# Reshaping a nanobody against a DUF1416 protein

The target is a DUF1416 domain-containing protein from Streptosporangiales, possibly one domain of it: MSQGCGAPAQTVTLPVGVDLSSQAIIQGVVTGTGGTAYARLLDRTGEFAGEVVVSDEGVFRFFAAPGRWTVRIIAAGGVTRDVEVEAKLGEVTQVSIDL

The starting binder is a 120-residue nanobody: QVQLQESGGGLVQPGGSLRLSCAASGSISSIFATGWYRQAPGKQREQVATIFDDGITLYADSVKGRFTISRDNAKNTVYLQMNSLKPEDTAVYYCNALTIVNGRLIPLSWGQGTQVTVSS

Predicted starting complex, target first:
Amino acid sequence: MSQGCGAPAQTVTLPVGVDLSSQAIIQGVVTGTGGTAYARLLDRTGEFAGEVVVSDEGVFRFFAAPGRWTVRIIAAGGVTRDVEVEAKLGEVTQVSIDL
Amino acid sequence: QVQLQESGGGLVQPGGSLRLSCAASGSISSIFATGWYRQAPGKQREQVATIFDDGITLYADSVKGRFTISRDNAKNTVYLQMNSLKPEDTAVYYCNALTIVNGRLIPLSWGQGTQVTVSS
């Protein structure tokens, strides 16, 4: 089963009536992918919470509940990289990942 | 310091179109996202469209397919193209931006907005 093949683009529908300034946002930039890459969000127990396609500019973004998360980058050739992050309400947690 | 100015509202018949403009000045590089919001009399302000610094857009379900948010970086202006307007789109429309200071999302103060009225 090809994980990530059906992942949505970074344009994601949210309840737009929600105040974005109060959200917990995880955003990152990935370099060195060599092609299409995916960002997978795993919760604190390692369970899948979501996945998006990394944009052509290397950007991914998640709107997550506050707390600890793992971002897994999945790139061409079976390359993966995990980064632990903490999401906080009203903040953007930014990560940079060079593969 | 970022400042935003809305314009482009007016009176239009159902099915008509308007384009709103949100011109930015000041410390524009700190903008994380710019959004269009609306508030009808007696209702809470709601966000209808957002464009992020990387160009990704979000829309409320009520306007998806009818409204388009876009940005012209040369003019530091964000637009809301509103097509197929309905009477329920009548509201004061505001733009606002989220800036980032030390990782925190900081919204600007609300301006006066621009009135959109859709009636026959």

Numbering runs sequentially along each chain and follows no antibody scheme. All structures and outcomes here are model predictions, not experimental results.

The site spans several strands and loops. Initially, the binder's CDR2 covers target Gln10, Val12, Leu14 and Phe63, with its Asp53 and Asp54 forming salt bridges to target Arg61. CDR3 lies against target Leu20, Ser21 and Gly90 through Val92, which CDR1 also reaches.

Each mutant is compared with the working design, the best so far, and its swaps are kept only if it scores above that design.

## T57M + L58R

This CDR2 mutant is predicted to bind worse than the start. Binder Thr57 only grazes the target, whereas Leu58 rests on target Val12 and Leu14. Charged arginine may suit that hydrophobic patch poorly, but the mutant has no reliable pose in which to check.

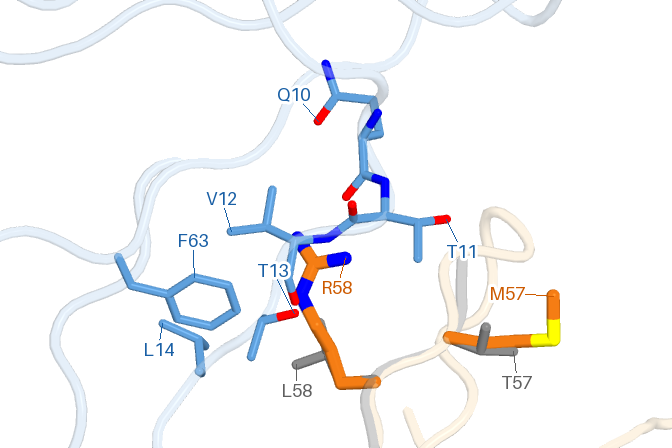
T57M + L58R overlaid on the earlier pose near target Val12 and Leu14, with old side chains gray, new ones orange and target residues blue. The close-ups each come from a single predicted structure, whose polar contacts are dashed; the description keeps to bonds found in a majority of the models.

## L58Y + L98H

The pair, in CDR2 and CDR3, scores far above the start and becomes the working design. Binder Tyr58 keeps leucine's contacts and extends to target Gln10, Arg61 and Phe63. His98 still packs against target Leu20 and Ser21, but its polar ring adds a hydrogen bond to Asp19.

The pose also shifts, bringing the binder's framework Tyr37 onto target Val18 and Asp19 and into a hydrogen bond with the Leu20 backbone. Neither swap can be credited alone.

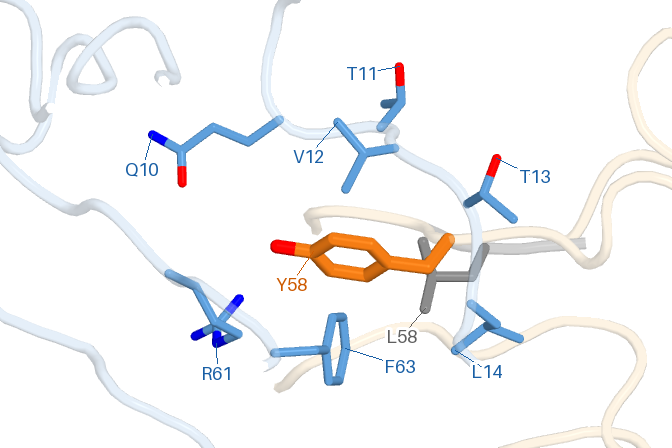
L58Y beside target Gln10, Val12, Leu14, Arg61 and Phe63.

## G55P + T57L

These CDR2 swaps are predicted to bind far worse. Binder Gly55 has no persistent target contact, and Thr57 just brushes target Gln10 and Thr11. No dependable pose emerges. Proline restricts the backbone where glycine leaves it free, so it may distort the loop.

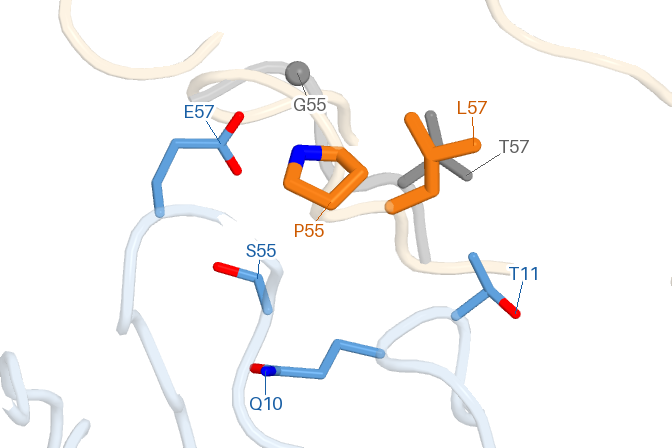
G55P + T57L overlaid on the earlier pose near target Gln10 and Thr11.

## F32L + T50S

This mutant falls far below the working design. In the binder, Phe32 of CDR1 packs against target Gln27 and Val92, and Thr50 of CDR2 against Leu14. Both replacements are smaller and could leave gaps, although the model cannot place the mutant with confidence.

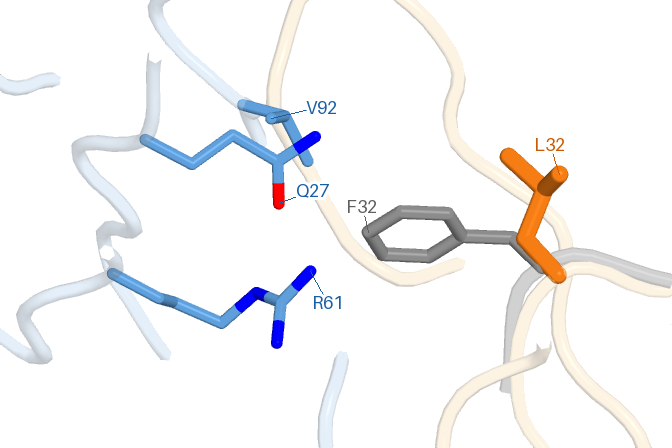
F32L overlaid on the earlier pose beside target Gln27, Arg61 and Val92.

## F32V + L105H

Predicted binding is much worse, and the pose is unresolved. Valine removes the binder's aromatic ring at 32. In CDR3, Leu105 sits among target Leu20, Ser21, Gly90 and Val92, with a backbone hydrogen bond to Gly90. Polar histidine may be a poor substitute in this partly hydrophobic niche.

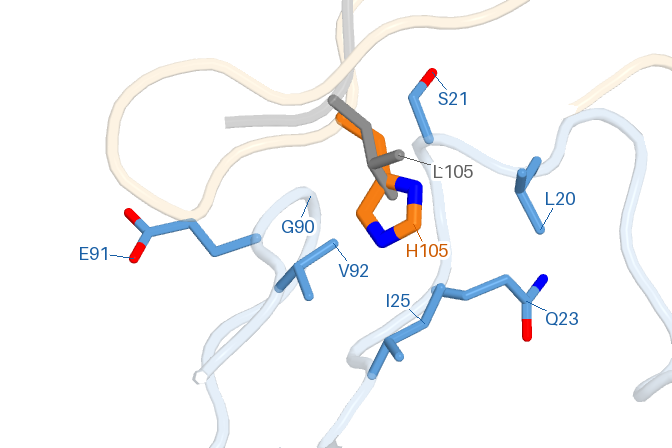
L105H overlaid on the earlier pose among target Leu20, Ser21, Gly90 and Val92.

## F32Y + Y58A

This combination is predicted to bind better and becomes the working design. Binder Tyr32 preserves the ring's packing and, now carrying a hydroxyl, hydrogen-bonds to target Gln27 and Arg61. Ala58 retains only the contacts with target Val12 and Leu14, so a large ring is dispensable there in this setting.

Binder Tyr59 gains a backbone hydrogen bond with target Val12, while binder Thr50 and Asp61 lose contact with target Leu14 and Thr13, respectively. The smaller alanine may let the two backbones approach more closely.

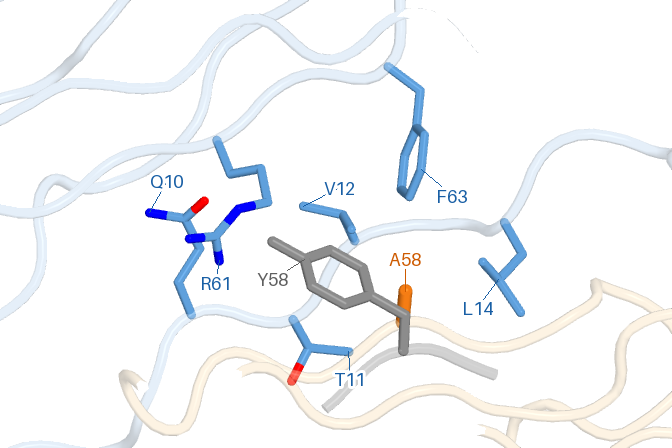
Y58A with target Gln10, Val12, Leu14, Arg61 and Phe63.

## I56H + I100V

The mutant scores far below the working design. Binder Ile56 in CDR2 packs against target Gln10 and Val59, and Ile100 in CDR3 against Val92. One swap adds polarity and the other shortens a hydrophobic side chain. Either could weaken packing, but no trustworthy pose shows how.

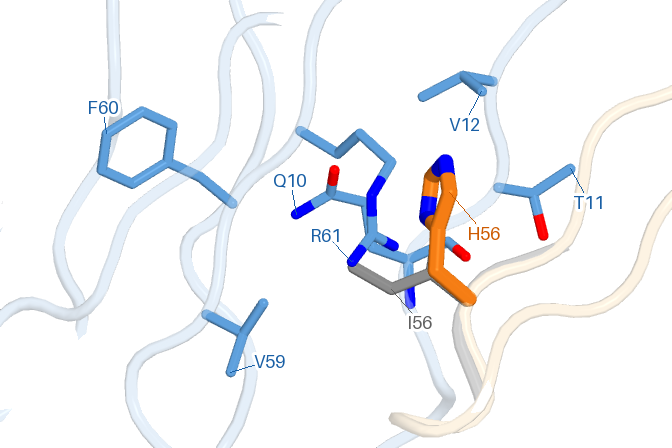
I56H overlaid on the earlier pose near target Gln10, Val59 and Arg61.

## H98W + G103Y

These CDR3 swaps are predicted to bind much worse. Binder Trp98 packs against target Asp19, Leu20 and Ser21 but lacks histidine's hydrogen bond. Tyr103 keeps glycine's backbone bond to target Val92 and adds nothing.

The pose shifts, taking framework Tyr37 and Gln44 off target Val18 and breaking Tyr37's bond to the Leu20 backbone. The extra bulk may keep the framework from seating.

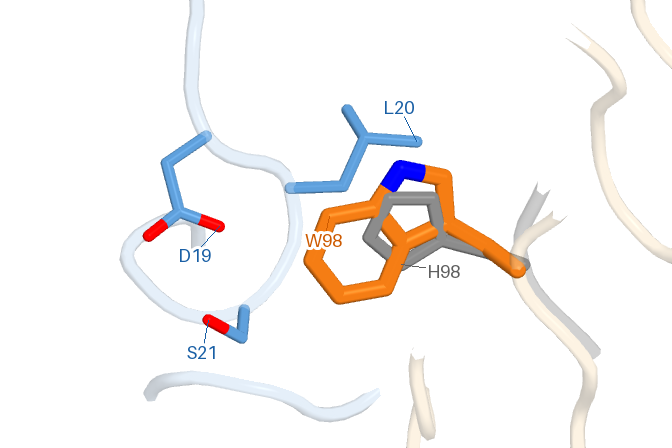
H98W against target Asp19, Leu20 and Ser21.

## N96D + L105F

Here too, the CDR3 mutant scores far below the working design. Binder Asn96 lies just within reach of target Asp19, whereas Asp96 makes no lasting contact, possibly because like charges repel. Phe105 keeps the backbone bond to target Gly90, trading packing on that residue for Ile25.

Meanwhile, framework Tyr37 loses target Val18 and its bond to Leu20, and framework Gln47 loses a backbone bond to target Gly17. A locally reasonable fit can accompany losses elsewhere.

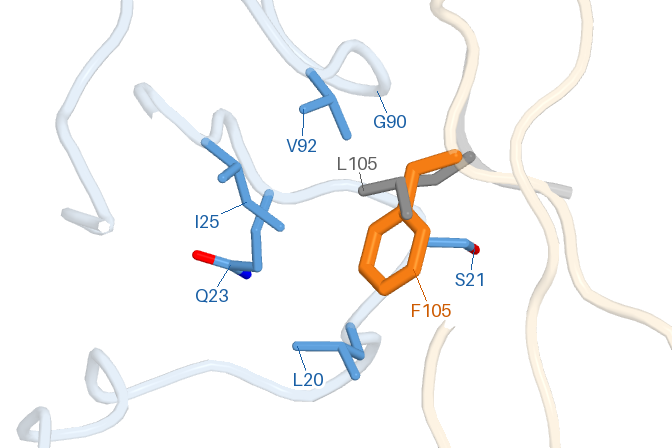
L105F among target Leu20, Ser21, Ile25, Gly90 and Val92.

## F52D + Y59N

This CDR2 pair is predicted to bind far worse and yields no credible pose. Binder Phe52 packs against target Arg61 and Phe63, while Tyr59 rests on Thr11 and forms backbone bonds with Val12 and Leu14. Aspartate could in principle pair with the arginine, but losing both rings probably costs too much packing.

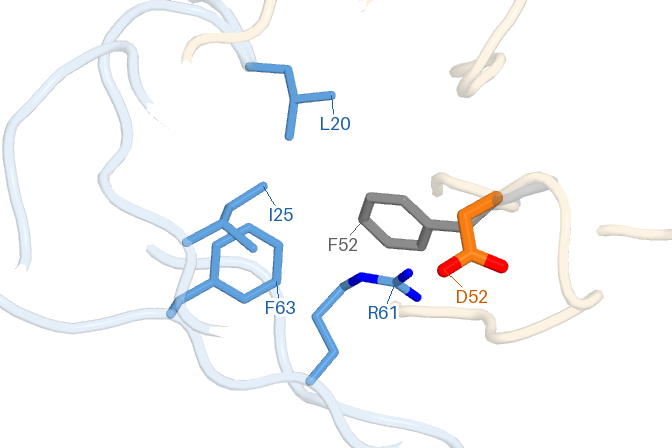
F52D overlaid on the earlier pose beside target Arg61 and Phe63.

## Y32F + F52L

The result scores far below the working design, with an uncertain pose. Binder Phe32 lacks the hydroxyl available to target Gln27 and Arg61, and Leu52 lacks the flat face that lay against Arg61 and Phe63. Earlier working designs carried Phe32, which casts suspicion on F52L without isolating it.

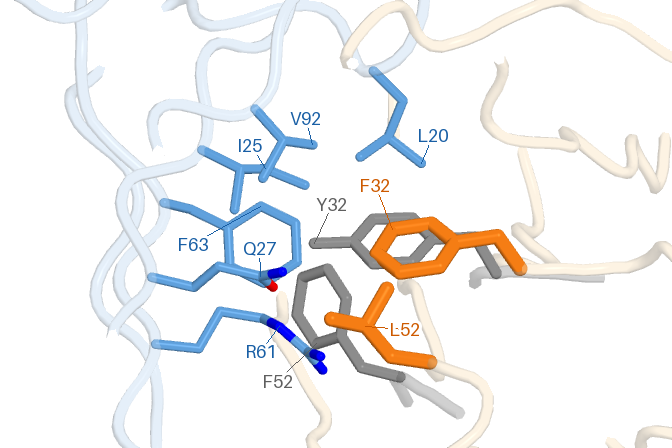
Y32F + F52L near target Gln27, Arg61, Phe63 and Val92.

## A33S + H98A

This mutant is predicted to bind worse. In CDR1, Ser33 gives up alanine's marginal contact with target Leu20. Binder Ala98 only skims Leu20 and cannot hydrogen-bond to target Asp19. Framework Tyr37 and Gln44 again leave target Val18, and Tyr37 loses its bond to Leu20, suggesting that His98 helps seat the framework on this loop.

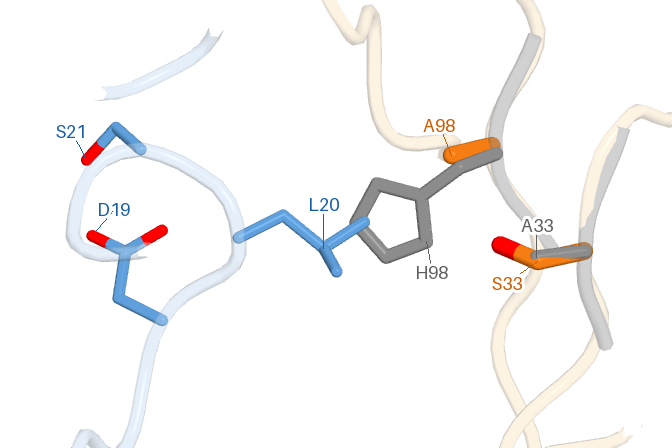
A33S + H98A beside target Asp19, Leu20 and Ser21.

## H98K + L105Q

These CDR3 swaps score far below the working design, and no pose is convincing. Binder Lys98 might be expected to attract target Asp19, but it lacks histidine's compact ring. Gln105 also puts a polar amide where leucine meets target Leu20 and Val92. Either change could be responsible.

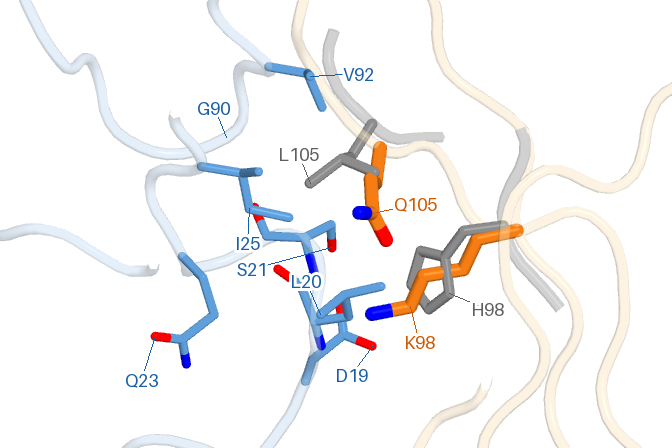
H98K + L105Q overlaid on the earlier pose near target Asp19, Leu20, Ser21 and Val92.

## D53N + T57L

This CDR2 mutant is predicted to bind better and takes over as the working design. Binder Asp53 now only brushes target Arg61, and neutral Asn53 has no stable contact. Leu57 keeps threonine's backbone bonds to target Gln10 and Val12, while binder Thr50 regains target Leu14.

These small differences do not clearly explain the gain. Leucine is evidently tolerated at 57, however, which points toward proline as the trouble in G55P + T57L.

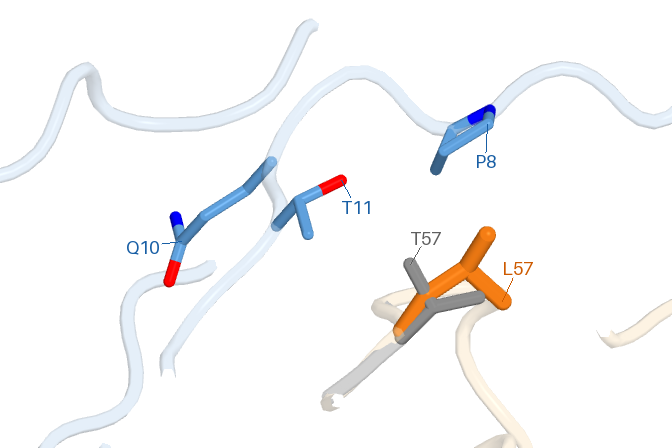
T57L near target Pro8, Gln10 and Thr11.

## L57T + H98G

The mutant lands far below the working design. Binder Thr57 loses the backbone bonds and only grazes target Gln10, while Gly98 makes no consistent contact. Framework Tyr37 lets go of target Asp19 and the Leu20 backbone, and framework Gln47 loses a hydrogen bond to target Pro15. Since Thr57 supported its backbone bonds before, removing His98 is the likelier cause.

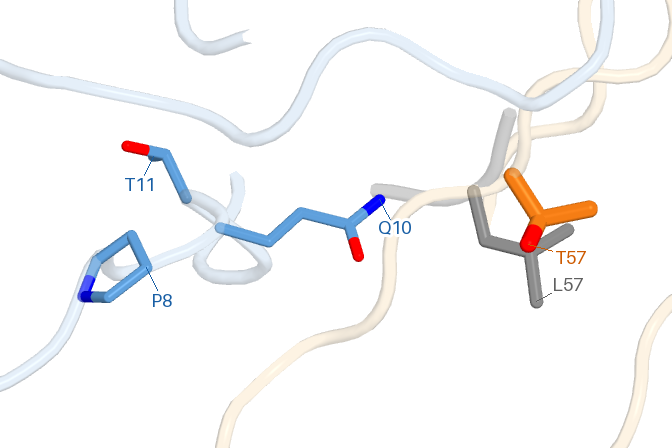
L57T near target Pro8, Gln10 and Thr11.

## F52Q + Y59V

Predicted binding is far worse for this CDR2 pair, with no reliable pose. Binder Gln52 removes the ring lying against target Arg61, and Val59 offers less surface to target Thr11. Every mutant lacking Phe52 has fared badly, though each carries another swap.

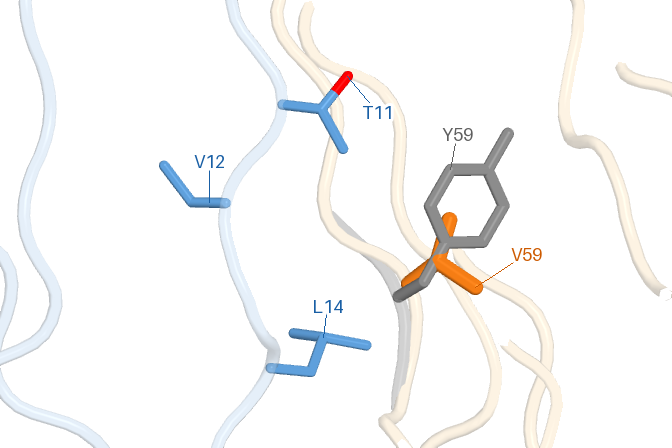
Y59V overlaid on the earlier pose along target Thr11, Val12 and Leu14.

## I56L + Y59L

These CDR2 swaps score about level with the working design and are not kept. Binder Leu56 stays on target Val59 and trades Arg61 for Gln10. Leu59 preserves tyrosine's packing on target Thr11 and its backbone bonds to Val12 and Leu14, so a ring appears unnecessary here. Binder Thr50 loses target Leu14, and Arg104 loses its salt bridge to target Glu91, with little net effect.

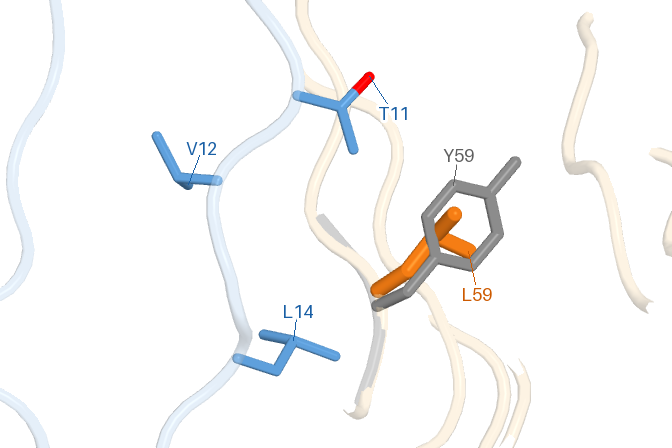
Y59L along target Thr11, Val12 and Leu14.

## What this target wants

The best design carries F32Y + D53N + T57L + L58A + L98H. It scores far above the start, and its predicted interface is moderately confident.

Its sequence is: QVQLQESGGGLVQPGGSLRLSCAASGSISSIYATGWYRQAPGKQREQVATIFNDGILAYADSVKGRFTISRDNAKNTVYLQMNSLKPEDTAVYYCNAHTIVNGRLIPLSWGQGTQVTVSS

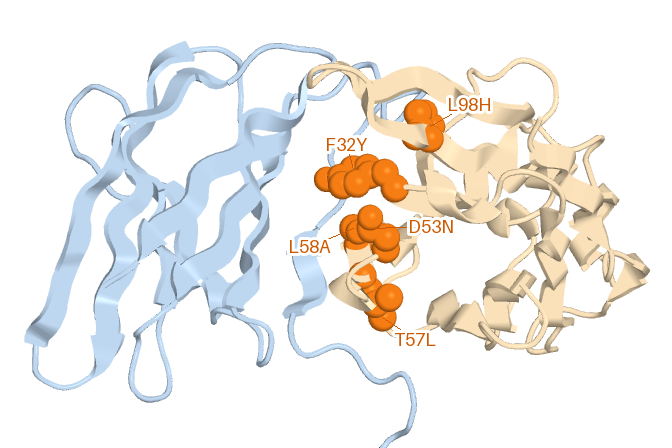
The final complex, with the target pale blue, the binder pale orange and side chains that differ from the start as orange spheres.

The predictions favor a binder that grips several neighboring surfaces, though paired swaps leave individual contributions uncertain. Along target Gln10 through Leu14, binder positions 57 and 59 pair backbone to backbone. Leucine suits 57, alanine suffices at 58, and either tyrosine or leucine serves at 59.

Around target Arg61, the favored binder residues are aromatic Phe52, acidic Asp54, an aliphatic side chain at 56 and Tyr32, which also hydrogen-bonds to target Gln27. At target Asp19 through Ser21, His98 combines packing with a hydrogen bond, while framework Tyr37, Gln44 and Gln47 hold the surrounding loop. Binder Ile100 and Leu105 cover target Val92, supported by backbone bonds from positions 103 and 105.

The predictions argue against losing the rings at binder positions 32 and 52, replacing His98, or putting polar or aromatic residues at 105. Proline at 55, histidine at 56, arginine at 58 and aspartate at 96 also appear only in mutants predicted to bind worse.